User: The target is a CheY-like chemotaxis protein from Flavobacteriales, and the binder is an antibody Fv. Where do they meet?

Target sequence: MSYHRILQIDDDSDDCELFLEALEAVSTVNYTAIYNPIEALRKLLQKEIEPDIIFLDLNMPIMSGIEFLTEIKKDIKLREIPIIIYSTSQLEDIIREAKEYGAQDFISKPNNFNELKNILKQYVVAD

Starting Fv: VH: QVQLVQSGAEVKKPGASVKVSCKAFGYTFIDHTMHWVRQAPGQGLEWVGWIYPELDIINYAQKFQGRVTMTRDTSISTAYMELSRLRSDDTAVYYCARLDDDDFPLDIWGQGTMVTVSS VL: DIQMTQSPSSVSASVGDRVTIACRASESIGSYLNWYQQRPGKAPQLLIYAASSLQSGVPSRFSGSGSGTDFTLTINSLQPEDFATYYCQQIRLPPYTFGGGTKLEIK

This is the structural model for those sequences.
């Protein structure tokens, strides 16, 4: 599956910048970063943005990634968008919880840029 | 001028409920979460919860879960906090405060509403 | 819950003094820390956000520093209007807990 409209929801602008650099190194897809999960939810519900995949951090102020998952899954159209958790955690209990709340996949943020590029190719490079 | 104006002081008996209002002026009410914070006499600040008015999304501190209800009326730019089954230790000043979207401070506070619970 | 520990609980100082107030989080909160000033009988007012950023209209004698778990509010050249109670607050994870407060009194 090759995705073309990427939304990243992550309060850490440095993580977003690194993600974008890696994404641009391997693709020409459309990318949007939103640092505030409430803003992201509003824009999604109002169709101001229409991603085909979302990369979502768990540990954000005001609304956690789990809380975001809960809200987005209430909407019948938005619940169909694949949501990939992109988080520093590697704890098995956290991974299981995210999937129970409807995350399609869980990626631990890698320590190096080449690893990040290889991960992103799986989503944006056609077979 | 950006400001939050709260309803007046309340005196209640144990077991009753109280509903405090917070009316917003000078900014777009629905764009910001509204937080509620209380302060017992001579004590520190305690976070109660927040509401996001545009989508009616709420988050309560666990301590208040089951007793607090946060609502809003977007037509009059007003948020409400209702606390039920009041106890004497609910005696406090209750503040509403706006969260700034960028770096998440509580940048604008209401004047506070004193709620006194006494038998 | 993330516990916020402020020290000292009170301090006596004179006009012109430099005062330092500490706030420690029970776990890392990054830079998601705010400082508020509360004068007697008044609502809190924002001083510092994001650990070190000065709110508009706040005098430059106020400064914040720290990240992770250890944070400091510093007041350089204390003025009469600075005698108040100061609170830190973490906003990383709910409940968005406040420190216990530091009362700054005139000596």
């Amino acid at each position: 599956m090759s995705y073309h409209r990427i939304l990243q929801i992550d309060d850490d602008s440095d993580d977003c910048e690194l993600f974008l650099e890696a994404l641009e190194a391997v693709s020409t897809v459309n990318y949007t970063a939103i640092y505030n999960p409430i803003e992201a939810l509003r824009k999604l519900l109002q169709k101001e943005i229409e991603p085909d995949i979302i990369f979502l951090d768990l540990n954000m102020p005001i609304m956690s990634g789990i809380e975001f998952l809960t809200e987005i899954k209430k909407d019948i159209k938005l619940r169909e968008i694949p949501i990939i958790i992109y988080s520093t955690s590697q704890l098995e209990d956290i991974i299981r919880e995210a999937k129970e709340y409807g995350a399609q996949d869980f990626i631990s943020k890698p320590n190096n840029f080449n690893e990040l590029k290889n991960i992103l190719k799986q989503y944006v490079v056609a077979d | 001028q950006v400001q939050l104006v709260q309803s007046g002081a309340e005196v209640k008996k144990p077991g009753a409920s109280v509903k405090v209002s917070c009316k917003a002026f000078g900014y777009t009410f629905i764009d910001h979460t509204m937080h509620w914070v209380r302060q017992a006499p001579g004590q520190g600040l305690e976070w109660v919860g927040w509401i996001y008015p545009e989508l009616d999304i709420i988050n309560y501190a666990q301590k208040f879960q089951g007793r607090v209800t946060m609502t809003r009326d977007t037509s009059i730019s007003t948020a409400y906090m209702e606390l039920s089954r009041l106890r004497s230790d609910d005696t406090a000043v209750y503040y509403c405060a706006r969260l700034d979207d960028d770096d998440f401070p509580l940048d604008i506070w209401g004047q506070g509403t004193m709620v006194t619970v006494s038998s | 819950d993330i516990q916020m520990t402020q020290s000292p609980s009170s301090v006596s100082a004179s006009v012109g003094d430099r005062v330092t107030i500490a706030c420690r989080a029970s776990e890392s909160i990054g830079s998601y820390l705010n400082w508020y000033q509360q004068r007697p009988g008044k609502a809190p007012q924002l001083l510092i956000y994001a650990a070190s950023s000065l709110q508009s209209g706040v005098p430059s004698r106020f400064s914040g520093s720290g990240s992770g778990t250890d944070f400091t509010l510093t007041i350089n050249s204390l003025q009469p209007e600075d005698f108040a109670t100061y609170y830190c607050q973490q906003i990383r994870l709910p409940p968005y807990t406040f420190g216990g407060g530091t009362k700054l009194e005139i000596k």

Expert: The site spans target loop residues D11, D12, N36 and N59 through M63, and helical residues I38, L41, R42, L45, Q46, E67 and E71. The heavy chain (HC) covers the helices, the light chain (LC) reaches D11, and both meet at P61 and I62.

Every structure and effect on binding here is computed, not measured. Antibody residues carry HC or LC, and unprefixed residues are the target's. Numbering is sequential along each chain, not by an antibody scheme. Each variant is compared with its parent, the best design up to that point.

User: What does HC N59M with LC G30R do?

Expert: The pair is predicted to strengthen binding and becomes the parent. LC G30 has no steady partner, whereas arginine forms salt bridges with the acidic D11 and D12. HC M59 trades a hydrogen bond to E67 for packing against it. Charge pairing is a plausible reason, but neither mutation is isolated.

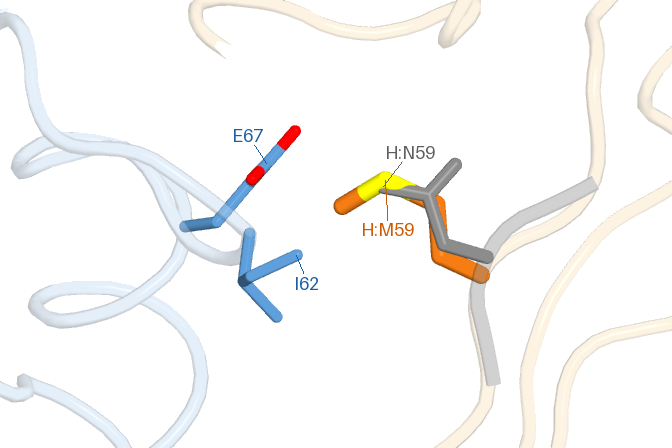
HC N59M beside target I62 and E67, with the old side chain gray, the new one orange and target residues blue. These views use one predicted model apiece and draw its polar contacts as dashes; the discussion ignores those that don't recur across predictions.

User: What about HC L99D with LC I91A?

Expert: This variant comes out far behind in the prediction. In the parent, HC L99 in CDR-H3 rests against I62, while LC I91 grazes P61 and I62. The variant cannot be placed reliably, so its contacts are unknown. A charge beside hydrophobic I62 may be costly, though either mutation could be responsible.

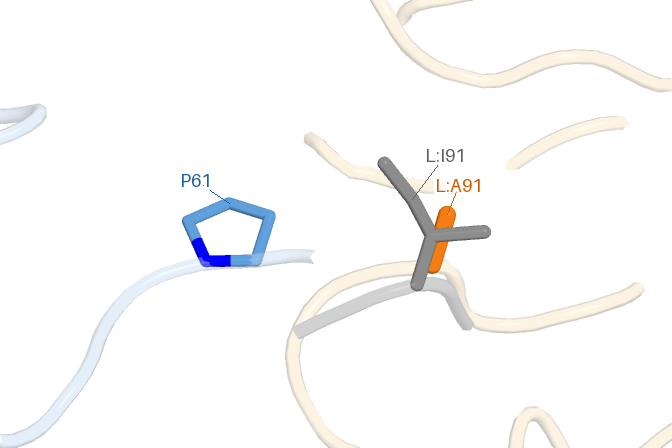
LC I91A with target P61.

User: And HC W50V with HC F104H?

Expert: Together they are predicted to destabilize the complex greatly. HC W50 lies against I38 and I62 and hydrogen-bonds to the I62 backbone, while HC F104 covers N36, P61 and I62. No trustworthy arrangement emerges for the variant. A small valine and a more polar histidine probably cover this largely nonpolar patch poorly.

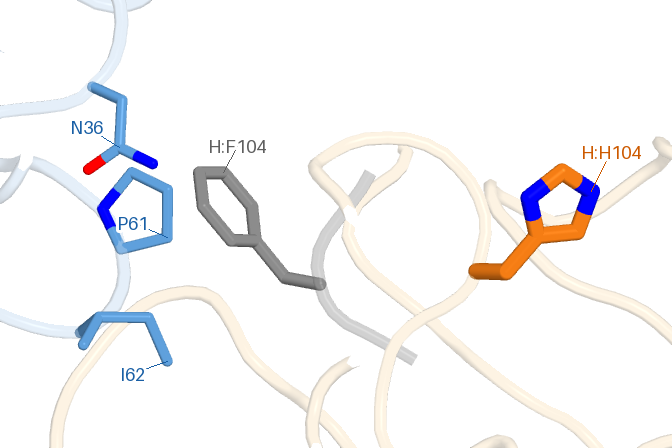
HC F104H, overlaid on the parent's pose, with target N36, P61 and I62.

User: How does LC R30K fare?

Expert: Predicted binding is about unchanged, and arginine stays. Lysine keeps the salt bridge from CDR-L1 to D11 but lacks the one to D12, suggesting that reaching D12 adds little.

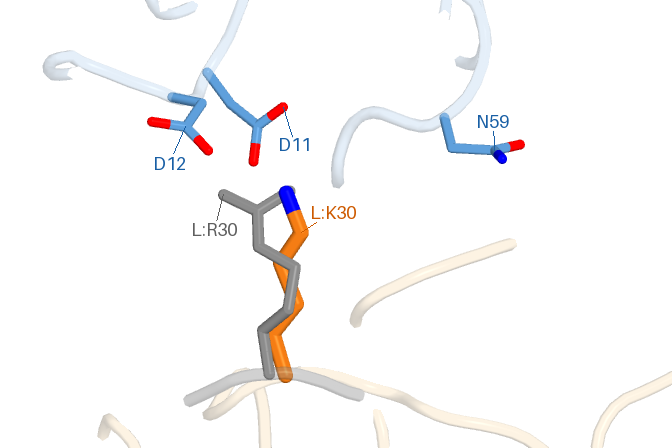
LC R30K with target D11, D12 and N59.

User: What happens with HC L99Y and LC R30Q?

Expert: They are predicted to weaken binding sharply, and the variant's position on the target is uncertain. Neutral glutamine cannot reproduce the salt bridges to D11 and D12, and tyrosine may be too bulky where leucine meets I62. Their shares of the loss cannot be separated.

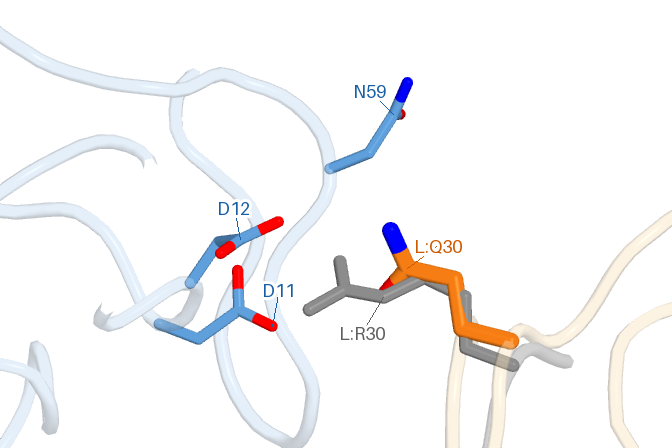
LC R30Q with target D11, D12 and N59.

User: What about LC P94M?

Expert: It comes out ahead in the prediction and is carried forward. Proline in CDR-L3 only brushes E67; methionine brushes both I62 and E67, while LC Y32 loses its packing against D11. These faint contacts do not explain the gain well. Replacing proline may let the loop settle differently.

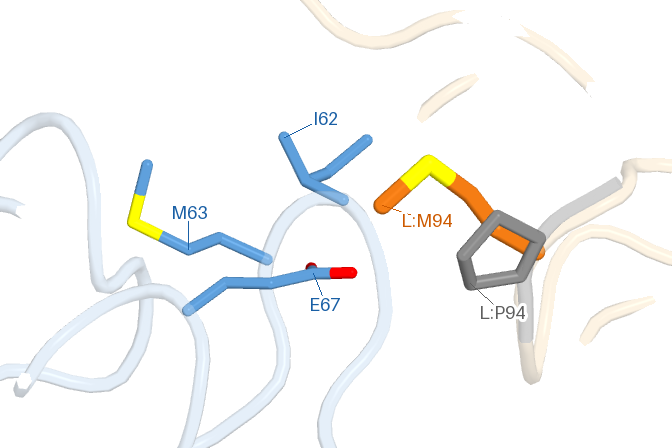
LC P94M with target I62, M63 and E67.

User: And HC D101N with LC R92S?

Expert: This pair is predicted to stabilize the complex, giving a new parent. HC D101 hardly reaches N36, whereas HC N101 makes a backbone hydrogen bond to it. LC S92 sits lightly by M60 and P61, giving up arginine's salt bridge to D11 and its packing and backbone hydrogen bond with target N59.

LC R30 picks up a hydrogen bond to that backbone but lets go of D12, and HC I57 stops packing against M63. With so many contacts lost, the cause is unclear, though removing an aspartate may suit this acidic target.

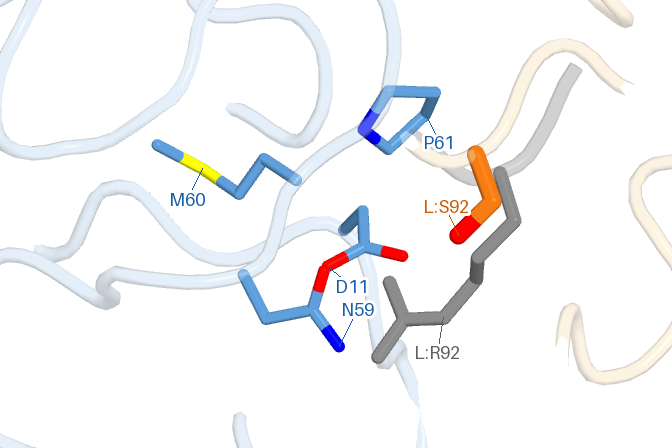
LC R92S with target D11, N59, M60 and P61.

User: What does LC I91A do alone?

Expert: It is predicted to strengthen binding and joins the parent. Alanine only skims P61, but its neighbors shift: LC L93 now packs against target N59 and LC M94 against I62, while LC Y96 loses its packing and hydrogen bond with I62. A smaller side chain may let CDR-L3 fit better. This also points to HC L99D as the likely problem in the earlier pairing, although the parent differs.

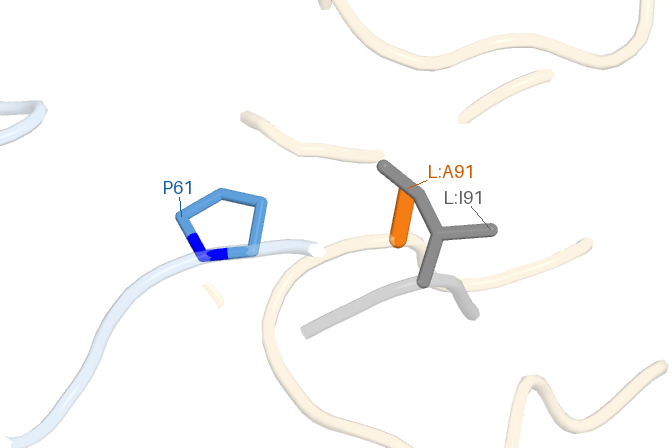
LC I91A beside target P61.

User: How does LC A91M compare?

Expert: The prediction puts it behind, so alanine stays. Methionine grazes P61 and I62, as isoleucine does, and the shift reverses: LC Y96 regains I62, while LC L93 and LC M94 lose their packing. That supports the idea that bulk here acts through neighboring residues.

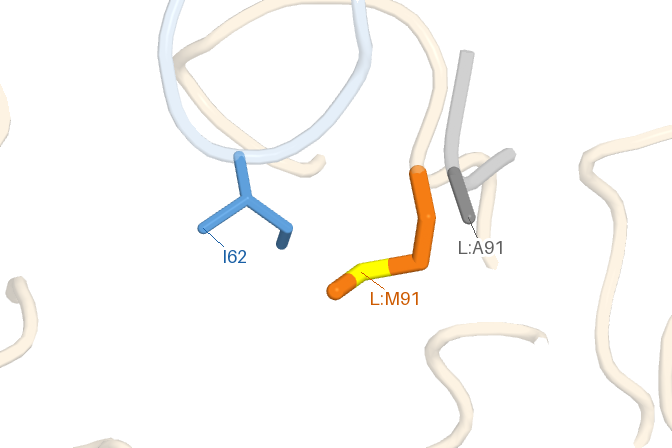
LC A91M with target I62.

User: What about HC E54Y?

Expert: It comes out about level in the prediction and is not kept. Like glutamate, tyrosine lies against R42 and hydrogen-bonds to Q46. It adds packing against Q46, and HC T33 gains packing against I62, yet these extra contacts bring no clear benefit.

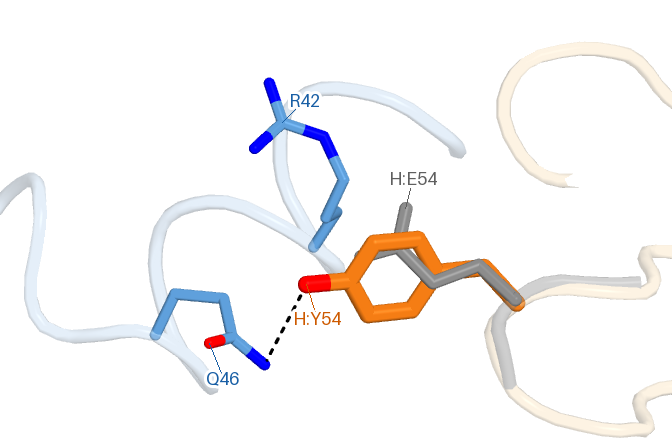
HC E54Y with target R42 and Q46.

User: And HC M59N with LC M94V?

Expert: Predicted binding hardly moves, so the parent stands. Valine keeps methionine's contact with I62, while HC N59 loses the packing against E67 and only skims it and I62. Elsewhere, HC T33 settles against I62 and LC Y32 against D11. Neither methionine seems essential, although opposing effects could cancel.

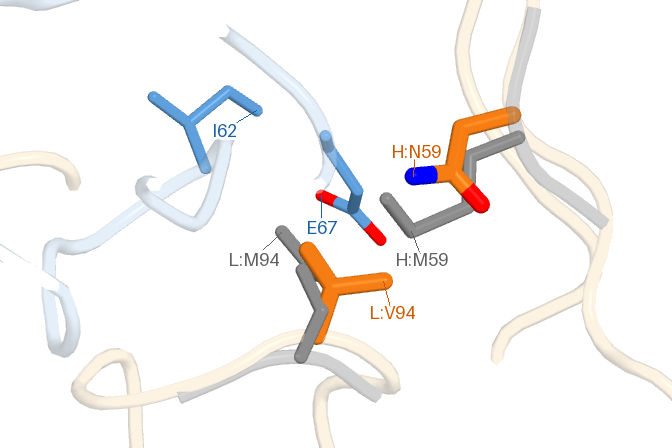
HC M59N and LC M94V with target I62 and E67.

User: What do HC Y52W and LC A91Y do?

Expert: They are predicted to destabilize the complex substantially. Tryptophan extends the contact with I38 to L41 and R42, and LC Y91 presses against P61, which alanine scarcely reaches. The added contacts do not explain the loss. Crowding at LC 91 would fit the isoleucine and methionine results, but the tryptophan may contribute too.

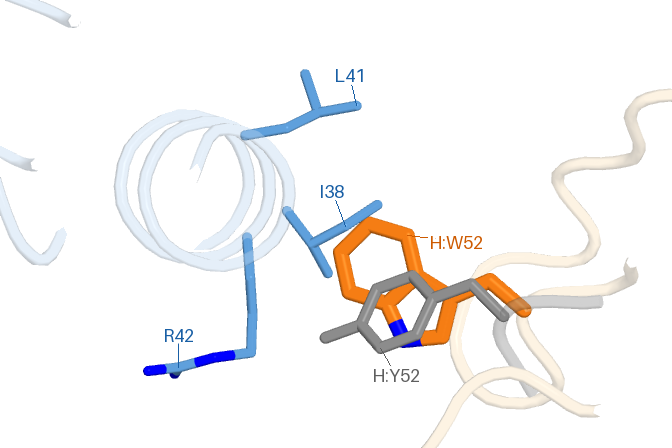
HC Y52W with target I38, L41 and R42.

User: How about HC T33A?

Expert: This mutation is predicted to weaken binding. Threonine in CDR-H1 lightly touches I38 and I62, whereas alanine makes no lasting contact. Even a marginal residue may help fill the space beside these hydrophobic side chains.

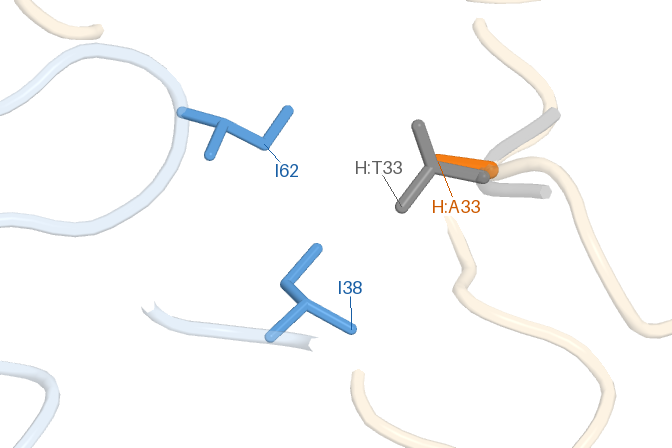
HC T33A with target I38 and I62.

User: And LC L93F?

Expert: The prediction is essentially a tie, and leucine remains. Both side chains lie against target N59, so the aromatic ring appears to offer nothing extra.

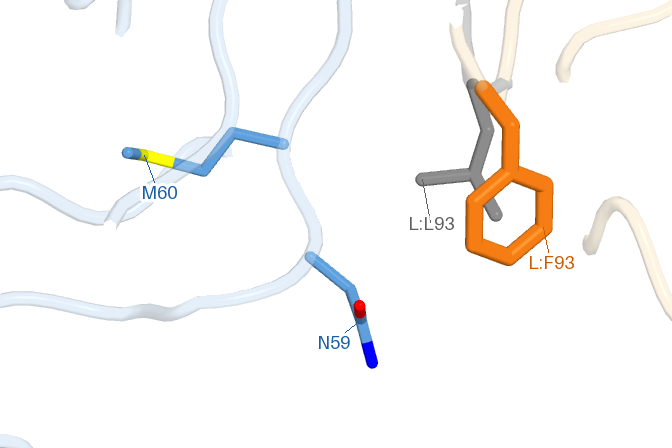
LC L93F with target N59 and M60.

User: What happens with HC I57T and HC M59V?

Expert: The variant falls far behind in the prediction. HC I57 spans L41 and E71, but threonine retains only E71, while HC V59 still meets E67. Losing hydrophobic cover over L41 is a plausible cause, though valine's shorter, branched shape could also matter.

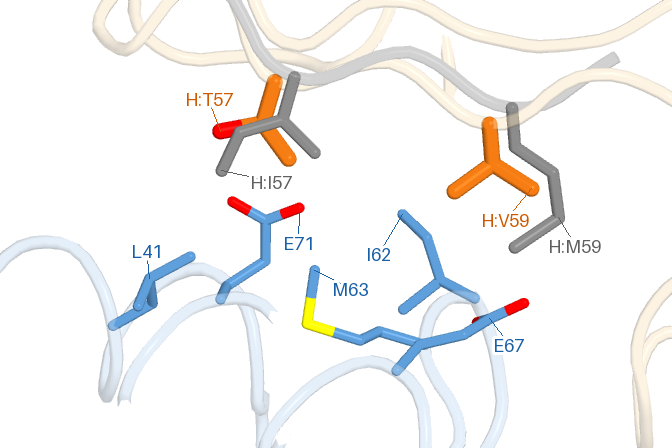
HC I57T and HC M59V with target L41, I62, M63, E67 and E71.

User: What about HC L55K with LC R30G?

Expert: Binding is predicted to weaken greatly. HC L55 rests against R42 and L45; lysine keeps only L45 and brings a positive charge near R42. LC G30 forfeits the D11 salt bridge. Either change could hurt, and new packing of HC T33 against I38 does not compensate.

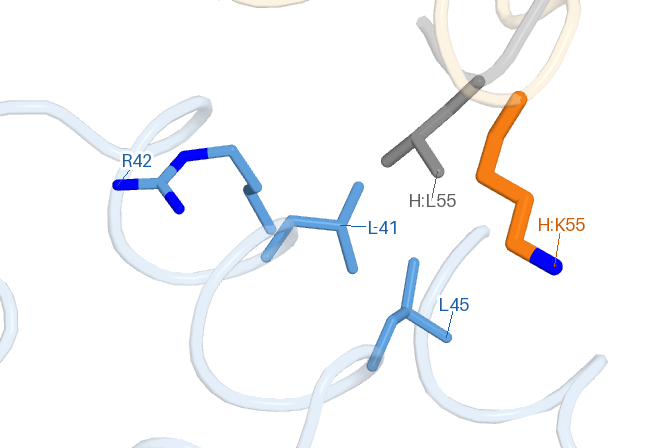
HC L55K with target L41, R42 and L45.

User: Which design is best overall?

Expert: The parent carrying HC N59M and HC D101N, with LC G30R, LC I91A, LC R92S and LC P94M, leads the series and comes out far ahead of the start in the prediction. Its interface is modelled with confidence.

Its sequence: VH: QVQLVQSGAEVKKPGASVKVSCKAFGYTFIDHTMHWVRQAPGQGLEWVGWIYPELDIIMYAQKFQGRVTMTRDTSISTAYMELSRLRSDDTAVYYCARLDNDDFPLDIWGQGTMVTVSS VL: DIQMTQSPSSVSASVGDRVTIACRASESIRSYLNWYQQRPGKAPQLLIYAASSLQSGVPSRFSGSGSGTDFTLTINSLQPEDFATYYCQQASLMPYTFGGGTKLEIK

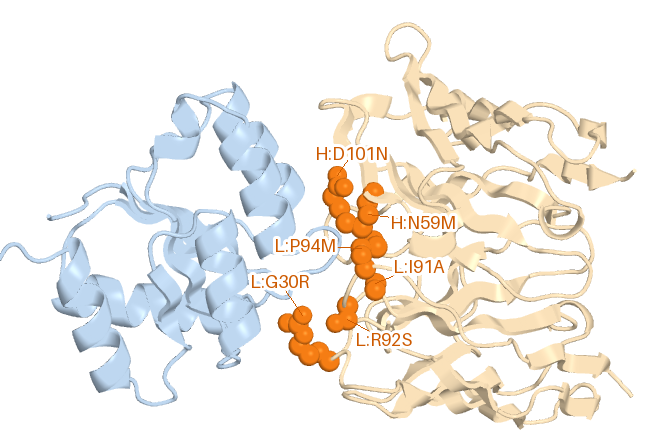
The whole final complex, with the target pale blue, the binder pale orange and side chains that differ from the start as orange spheres.

User: What does this target want from a binder?

Expert: The predictions favor hydrophobic cover over I38, P61 and I62, supplied by aromatic HC W50, HC Y52 and HC F104 and aliphatic HC L99, with HC T33 alongside. They also favor nonpolar HC L55 and HC I57 over L45 and L41. Much of this rests on paired mutations, so individual contributions are uncertain.

At the polar edge, they favor arginine or lysine at LC 30 facing D11, with hydrogen bonds modelled from LC Y32 to D11 and HC N101 to N36. In CDR-L3, they prefer a small residue at LC 91 and methionine over proline at LC 94, where valine may also serve. HC 54 tolerates tyrosine, and LC 93 phenylalanine.

They argue against bulk at LC 91, charged or more polar replacements over the hydrophobic patches, and assuming that more contacts make a better design.